# A nanobody against lipoate--protein ligase

The nanobody covers a patch of lipoate--protein ligase made of β-strands, a connecting loop and the start of a helix. Exposed phenylalanines lie there among charged side chains. All the structures and binding outcomes here are computational predictions, and none comes from an assay.

The target sequence: MHGEYKVPGGKLVVADLRVHNGLLTDVRISGDFFLEPPEALDAINHALSGLPAEADEAQLSEAVARALPADAELFGFSPDAVAVVVRRALA

The starting nanobody: EVQLVESGGGLVQPGRSLTLSCAASGFTLDDFGVGWYRQAPGKQRELVAAIIDDDGDEADSVKGRFTISRDNAKNSIYLQMNSLRPEDTALYYCAARERGRVYLRYWGQGTQVTVSS

Predicted structure:
């Protein structure tokens, strides 16, 4: 399943994922954004895996935000942008 | 040989301006995102500006003072630094990563910027 979101004033965000037994699996976030440290991407993918496929944008955004290191730098996207692109992949 | 080469650093007084450049050779920047990073002694590196295509963005700590730009004809990226402060003192380097990736693939060696009275 695949979703794309060009953040207004930001960068392209892409989600690739599967759904197994009503849960998100094999989540891979990618795109044109910058993320420091780059290892924080693994934290985002891990936080989204295992969430219900029915999770709304607020639930998805909060899971991403909690997974990020406190000093993470996000250029061109946000936890909200990740939530949008995941919902688009599920649509 | 693939290289990123920075230039334009130096010693300047507070309030002055510098323009840094990052020239790529051995590859074209067309499919790469480029970031300007800085690192002061004893601190972690900080991403201060990033650009992909012509879509630049600057960190909140330097927004309004620093501007990133791209010149496709010269295969180069620039960082315009205005209103420089002593806390901007650092080694500045550019680094590139492929479109769709987050890990940096190529690094420059850096150019020193020192802001002091």
């Amino acid at each position: 399943m695949h979703g794309e979101y060009k953040v207004p004033g930001g960068k392209l965000v892409v989600a690739d994922l599967r759904v197994h037994n009503g849960l998100l699996t094999d989540v891979r976030i990618s795109g044109d954004f910058f993320l420091e440290p780059p290892e924080a991407l693994d934290a985002i993918n891990h936080a989204l895996s295992g969430l219900p496929a029915e999770a709304d944008e607020a639930q998805l955004s909060e899971a991403v935000a909690r997974a990020l290191p406190a000093d993470a730098e996000l250029f061109g996207f946000s936890p909200d942008a990740v939530a949008v692109v995941v919902r688009r992949a599920l649509a | 040989e693939v290289q990123l080469v920075e230039s334009g650093g130096g010693l300047v007084q507070p309030g002055r301006s510098l323009t840094l450049s990052c020239a790529a050779s051995g590859f074209t920047l067309d499919d790469f995102g480029v970031g300007w990073y800085r690192q002061a002694p004893g601190k972690q590196r900080e991403l201060v500006a990033a650009i992909i295509d012509d879509d630049g963005d600057e960190a909140d700590s330097v927004k309004g003072r620093f501007t990133i730009s791209r010149d496709n004809a010269k295969n180069s990226i620039y960082l315009q630094m205005n209103s420089l402060r002593p806390e901007d003192t650092a080694l500045y380097y550019c680094a590139a990563r492929e479109r769709g990736r987050v890990y940096l693939r190529y690094w420059g060696q850096g150019t020193q910027v020192t802001v002091s009275s």

Residues are numbered sequentially along each chain, without an antibody numbering scheme. Every swap is in the binder, and each mutant is built on and compared with the best design so far.

## CDR3, CDR1 and the target's loop and helix

In CDR3, the binder's V102 rests against P38 and L41 of the target's helix. What does V102F do? It is expected to hurt badly. No reliable binding pose emerges, and a likely reason is that a niche suited to valine cannot take a rigid aromatic ring.

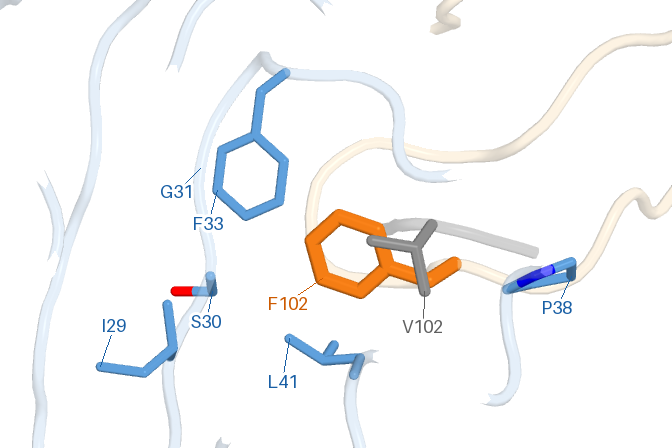
V102F, with the old side chain gray, the new one orange and target residues, including F33, P38 and L41, blue. In every panel, a dashed line is a polar contact in that particular model; the text goes by what most predictions agree on, which may be fewer bonds.

The binder's R97, also in CDR3, hydrogen-bonds to the backbone of target D32 and F33 and lies against target F34. How does R97V fare? The swap is expected to hurt a great deal, and the complex becomes uncertain. Valine is short and has no side-chain donor, so it probably leaves the target's backbone without a partner.

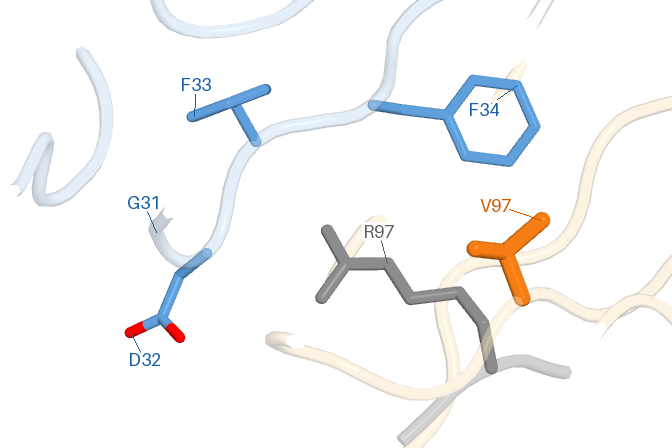
R97V beside target G31, D32, F33 and F34.

In CDR1, the binder's G33 only grazes target F34. What if G33V gives it a side chain? This is expected to hurt severely. The nanobody cannot be placed with confidence, perhaps because valine branches right next to the backbone, where room may be scarce.

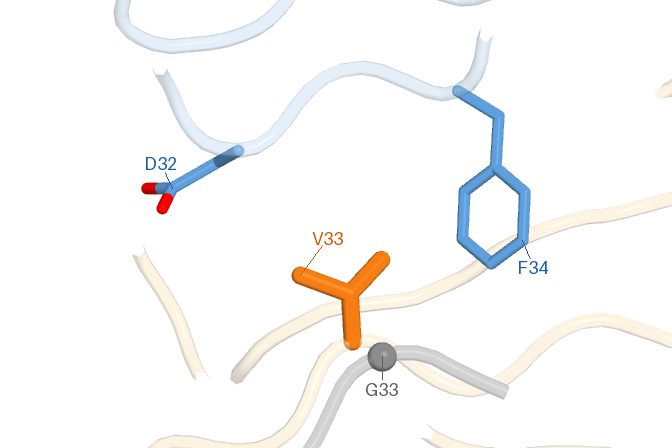
G33V with target D32 and F34.

And G33A, which puts just a methyl group near target F34? It is expected to hurt, though less than valine. The pose is again unclear, but the two results suggest that nonpolar bulk alone does not suit this spot.

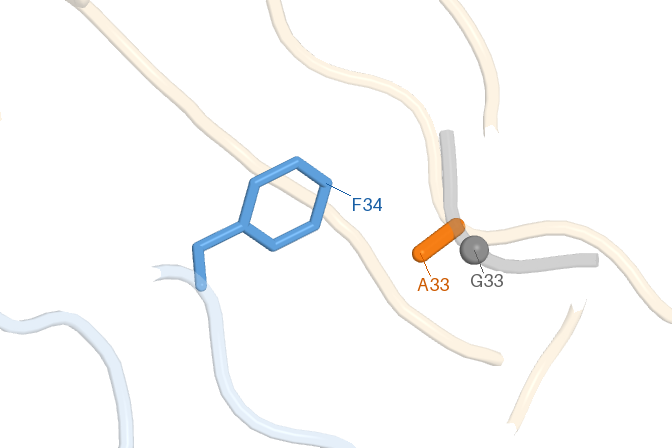
G33A next to target F34.

The binder's Y103, in CDR3, leans on target P38. What follows from Y103K? Predicted binding stays about the same. Lysine hardly reaches the proline, and binder D55 stops packing against target K11. Acidic target residues nearby may compensate by favoring a positive charge, or the ring may simply contribute little. The tyrosine stays.

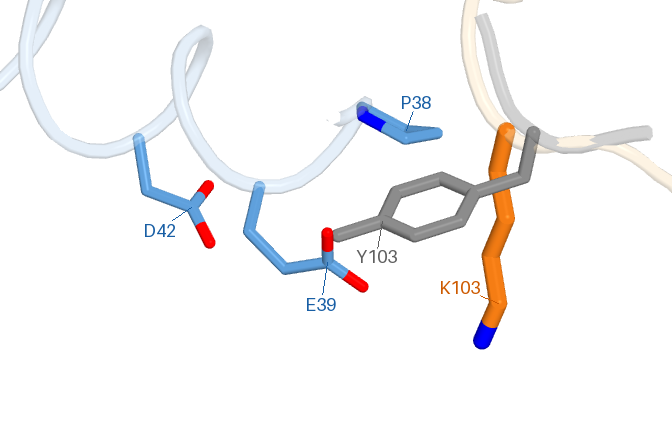
Y103K near target P38, E39 and D42.

In CDR3, binder R99 forms a salt bridge with target D32. What about R99K + Y103R, which changes both that residue and the tyrosine on target P38? The pair is expected to hurt, and it yields no dependable pose. Keeping a positive charge at position 99 does not protect this mutant, though either swap could be responsible.

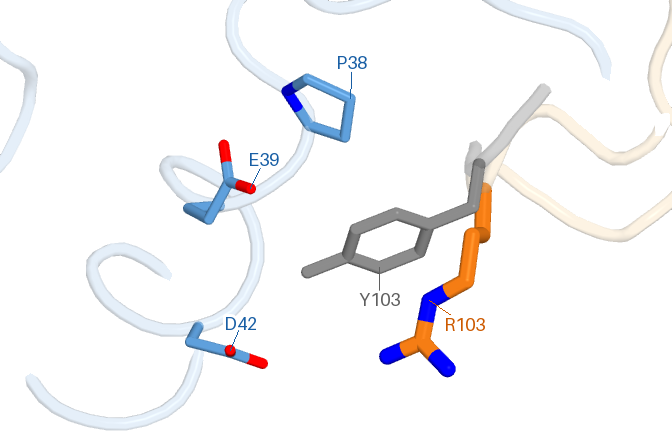
Y103R near target P38, E39 and D42.

Return to binder R97, with its hydrogen bonds to the backbone of target D32 and F33. How does R97K compare? It is expected to help, and this mutant becomes the best design so far. Lysine gives up the bond to target D32 but keeps the one to F33 and still lies against F34. Unlike valine, it offers both reach and a donor, and its slimmer tip may fit more easily than arginine's.

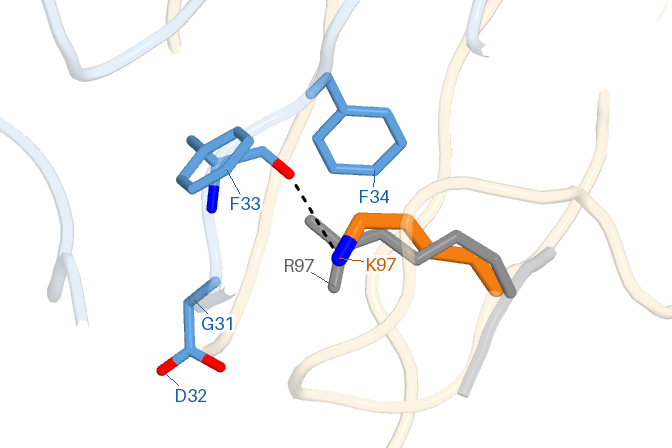
R97K beside target G31, D32, F33 and F34.

## CDR2 and its neighbors around target K11 and F75

With K97 carried forward, binder I52 in CDR2 touches target D32, the salt-bridge partner of binder R99. What comes of I52H + R99V? Together they are expected to hurt greatly, leaving no trustworthy pose. A polar ring replaces a hydrophobic contact while a charge disappears, so the fit around that aspartate may suffer from either side.

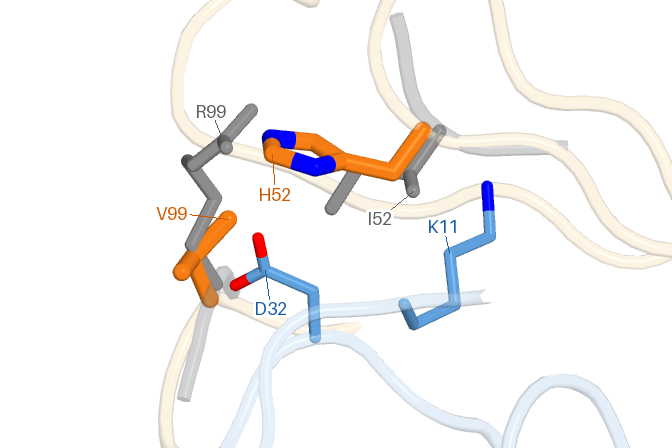
I52H + R99V with target K11 and D32.

Binder D57, in CDR2, sits against target F75. Suppose it changes along with the arginine facing target D32: how does D57T + R99Y do? This mutant is expected to hurt binding badly. No convincing complex is modelled. Tyrosine cannot form arginine's salt bridge and may fit poorly, but the effects of the two swaps cannot be separated.

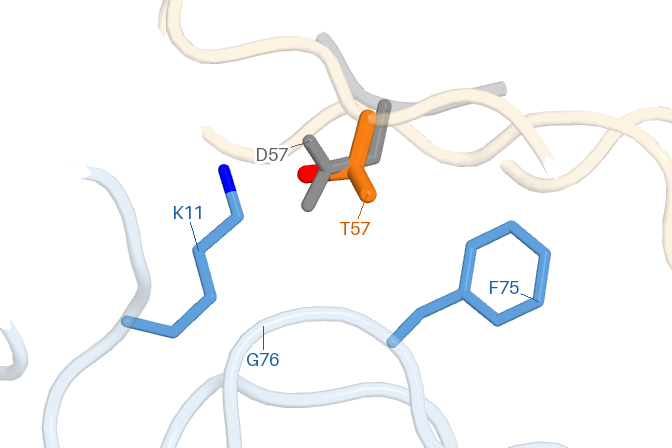
D57T among target K11, F75 and G76.

Binder A50, in CDR2, contacts target F34 and F75, while binder G33 skims the first of those rings. What does G33V + A50V bring? It is expected to hurt. Both valines pack against target F34, and V50 also meets target F75. Binder Y37 gains a hydrogen bond to target E36. Binder I52 shifts from target D32 to F33 and gains a backbone hydrogen bond to target K11, as binder D55 loses its own. These contacts do not explain the decline.

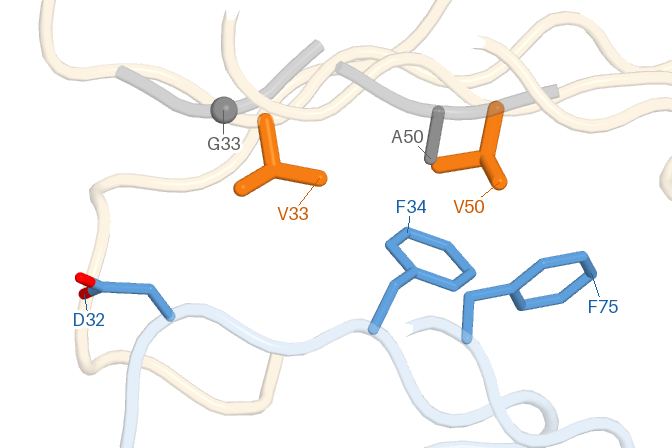
G33V + A50V with target D32, F34 and F75.

Binder D55, in CDR2, meets target K11 through a salt bridge, packing and a backbone hydrogen bond. What is the effect of D55Y? It is expected to hurt severely, and the binding arrangement becomes doubtful. Tyrosine removes the negative charge and adds bulk, either of which could unsettle the pairing with lysine.

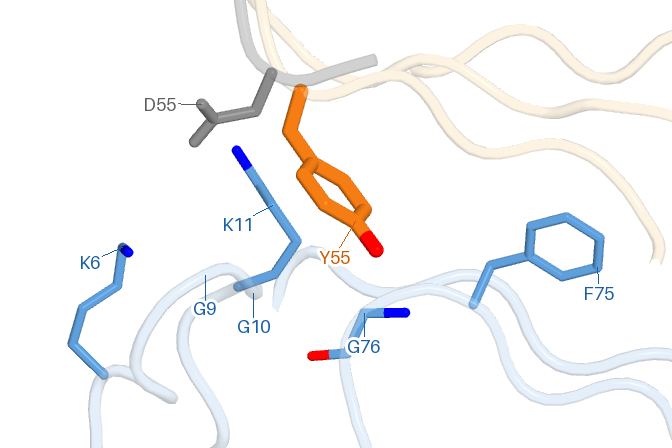
D55Y amid target residues including K6, K11 and F75.

Binder K97 bonds to the backbone of target F33 and rests on F34, whereas binder R101, also in CDR3, only brushes target G31 and F33. Where does K97I + R101E lead? The combination is expected to hurt a great deal, with no clear pose. Isoleucine, like valine earlier, lacks a side-chain donor, although the charge reversal near target D32 could also contribute.

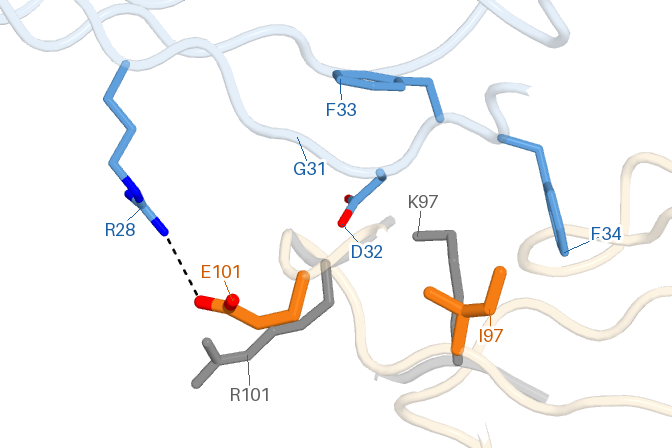
K97I + R101E with target R28, G31, D32, F33 and F34.

What if D55E lengthens the binder's acid facing target K11? Little change is expected, and the aspartate stays. Glutamate keeps the salt bridge and backbone hydrogen bond but loses the packing, while binder I52 gains a backbone hydrogen bond to the same lysine. Set beside D55Y, this suggests that charge matters more here than exact length.

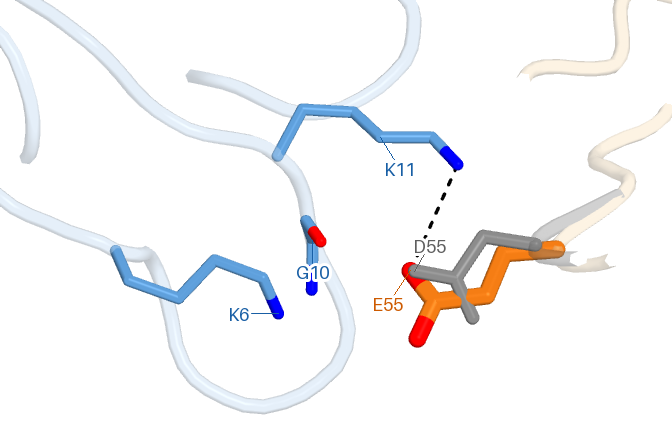
D55E near target K6, G10 and K11.

## The target's strand edge and aromatic patch

In CDR3, binder G100 uses its backbone to hydrogen-bond with target D32 and the backbone of target G31. What does G100A do? It is expected neither to help nor to hurt, and it is not kept. The bonds persist, so the position appears not to need glycine's special flexibility.

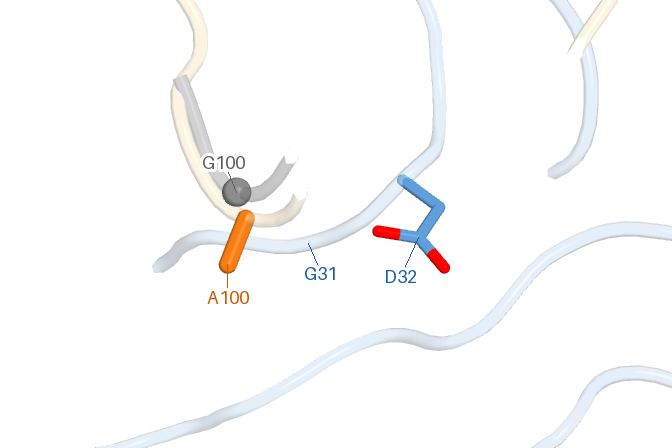
G100A beside target G31 and D32.

Now take that same glycine together with binder A50, which touches target F34 and F75. How does A50W + G100R fare? The pair is expected to help, and both swaps join K97 in the best design so far.

Tryptophan packs against the same phenylalanines. Arginine keeps the backbone bond to target G31, lies along target V14 and G31, hydrogen-bonds to target S30 and forms a salt bridge with target D16. Elsewhere, binder Y37 bonds to target E36, binder E46 no longer sits near the like charge of target E73, and binder D57 leaves target F75. Broader aromatic packing and the new polar contacts are both plausible causes, and neither swap can be credited alone.

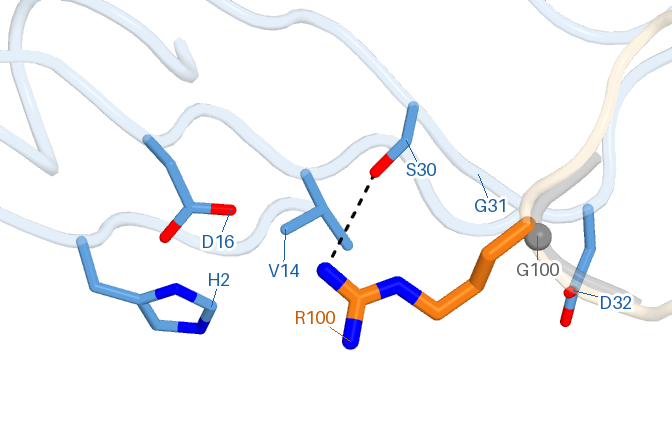
G100R with target residues including V14, D16, S30 and G31.

Binder R99 now packs against target D32 as well as pairing with its charge, and binder R101 still only skims target G31 and F33. What happens with R99S + R101G? It is expected to hurt. Serine scarcely reaches the aspartate, and glycine remains marginal. Binder K97 loses a hydrogen bond to the backbone of target G31, and binder Y103 loses contact with target E39. Less positive charge or a floppier CDR3 could account for this.

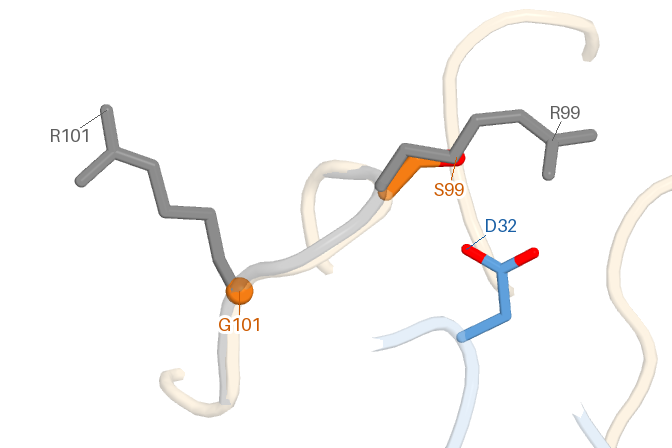
R99S + R101G near target D32.

At this stage, binder G33 lightly touches target F34, and binder D57 just grazes target G9. What does G33N + D57T do? It is expected to help, and both swaps are kept. Asparagine hydrogen-bonds to target D32 and packs against F34, while threonine makes no lasting contact. Binder I52 adds packing with target F33 and F34, and binder R100 gains a salt bridge to target E4.

Some contacts go: binder D55's backbone bond to target K11, binder K97's bond to target G31, and binder R99's salt bridge with target D32, which therefore seems dispensable here. Asparagine may suit position 33 because it offers a polar partner that alanine and valine lack. However, it arrives alongside T57 and in changed surroundings, so its own share is unknown.

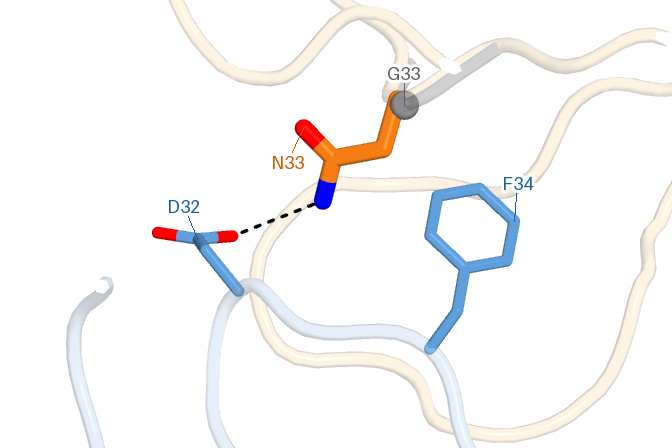
G33N with target D32 and F34.

## The whole interface

The best design overall is G33N + A50W + D57T + R97K + G100R. It is predicted to bind far better than the starting nanobody, with moderate confidence in the modelled interface.

Its sequence: EVQLVESGGGLVQPGRSLTLSCAASGFTLDDFNVGWYRQAPGKQRELVAWIIDDDGTEADSVKGRFTISRDNAKNSIYLQMNSLRPEDTALYYCAAKERRRVYLRYWGQGTQVTVSS

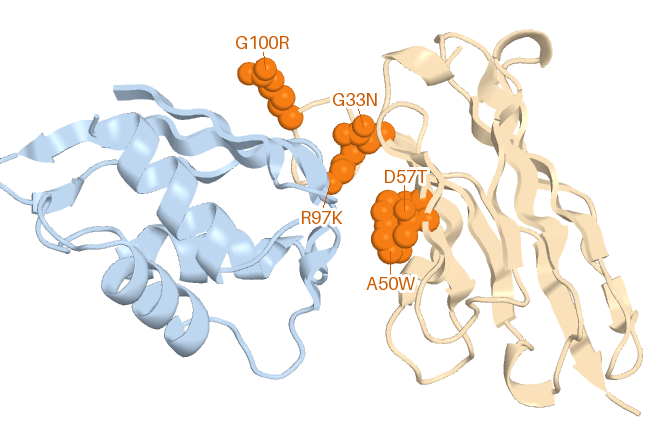
The final complex, with the target pale blue, the binder pale orange and the side chains that differ from the start as orange spheres.

What, then, does this target want? The predictions favor hydrophobic cover for target F34 and F75, supplied by binder L47 and W50, with I52 alongside. Against the target's helix they favor a compact valine at binder position 102, while position 103 accepts tyrosine or lysine.

At the target's loop, they favor hydrogen-bond donors. Lysine at binder position 97 is the only improvement seen in isolation, while N33 and R100 each belong to a favorable pair. Around the rim, charges are complementary: binder D53 and D55 face target K6 and K11, and binder R45 and R100 face target E36 and E4. Either acid serves at position 55.

The predictions argue against phenylalanine at binder position 102, tyrosine at 55, branched hydrophobic residues at 97, and alanine or valine at 33. They also suggest caution with binder R99, since every mutant that replaces it fares worse, though always with a second swap present.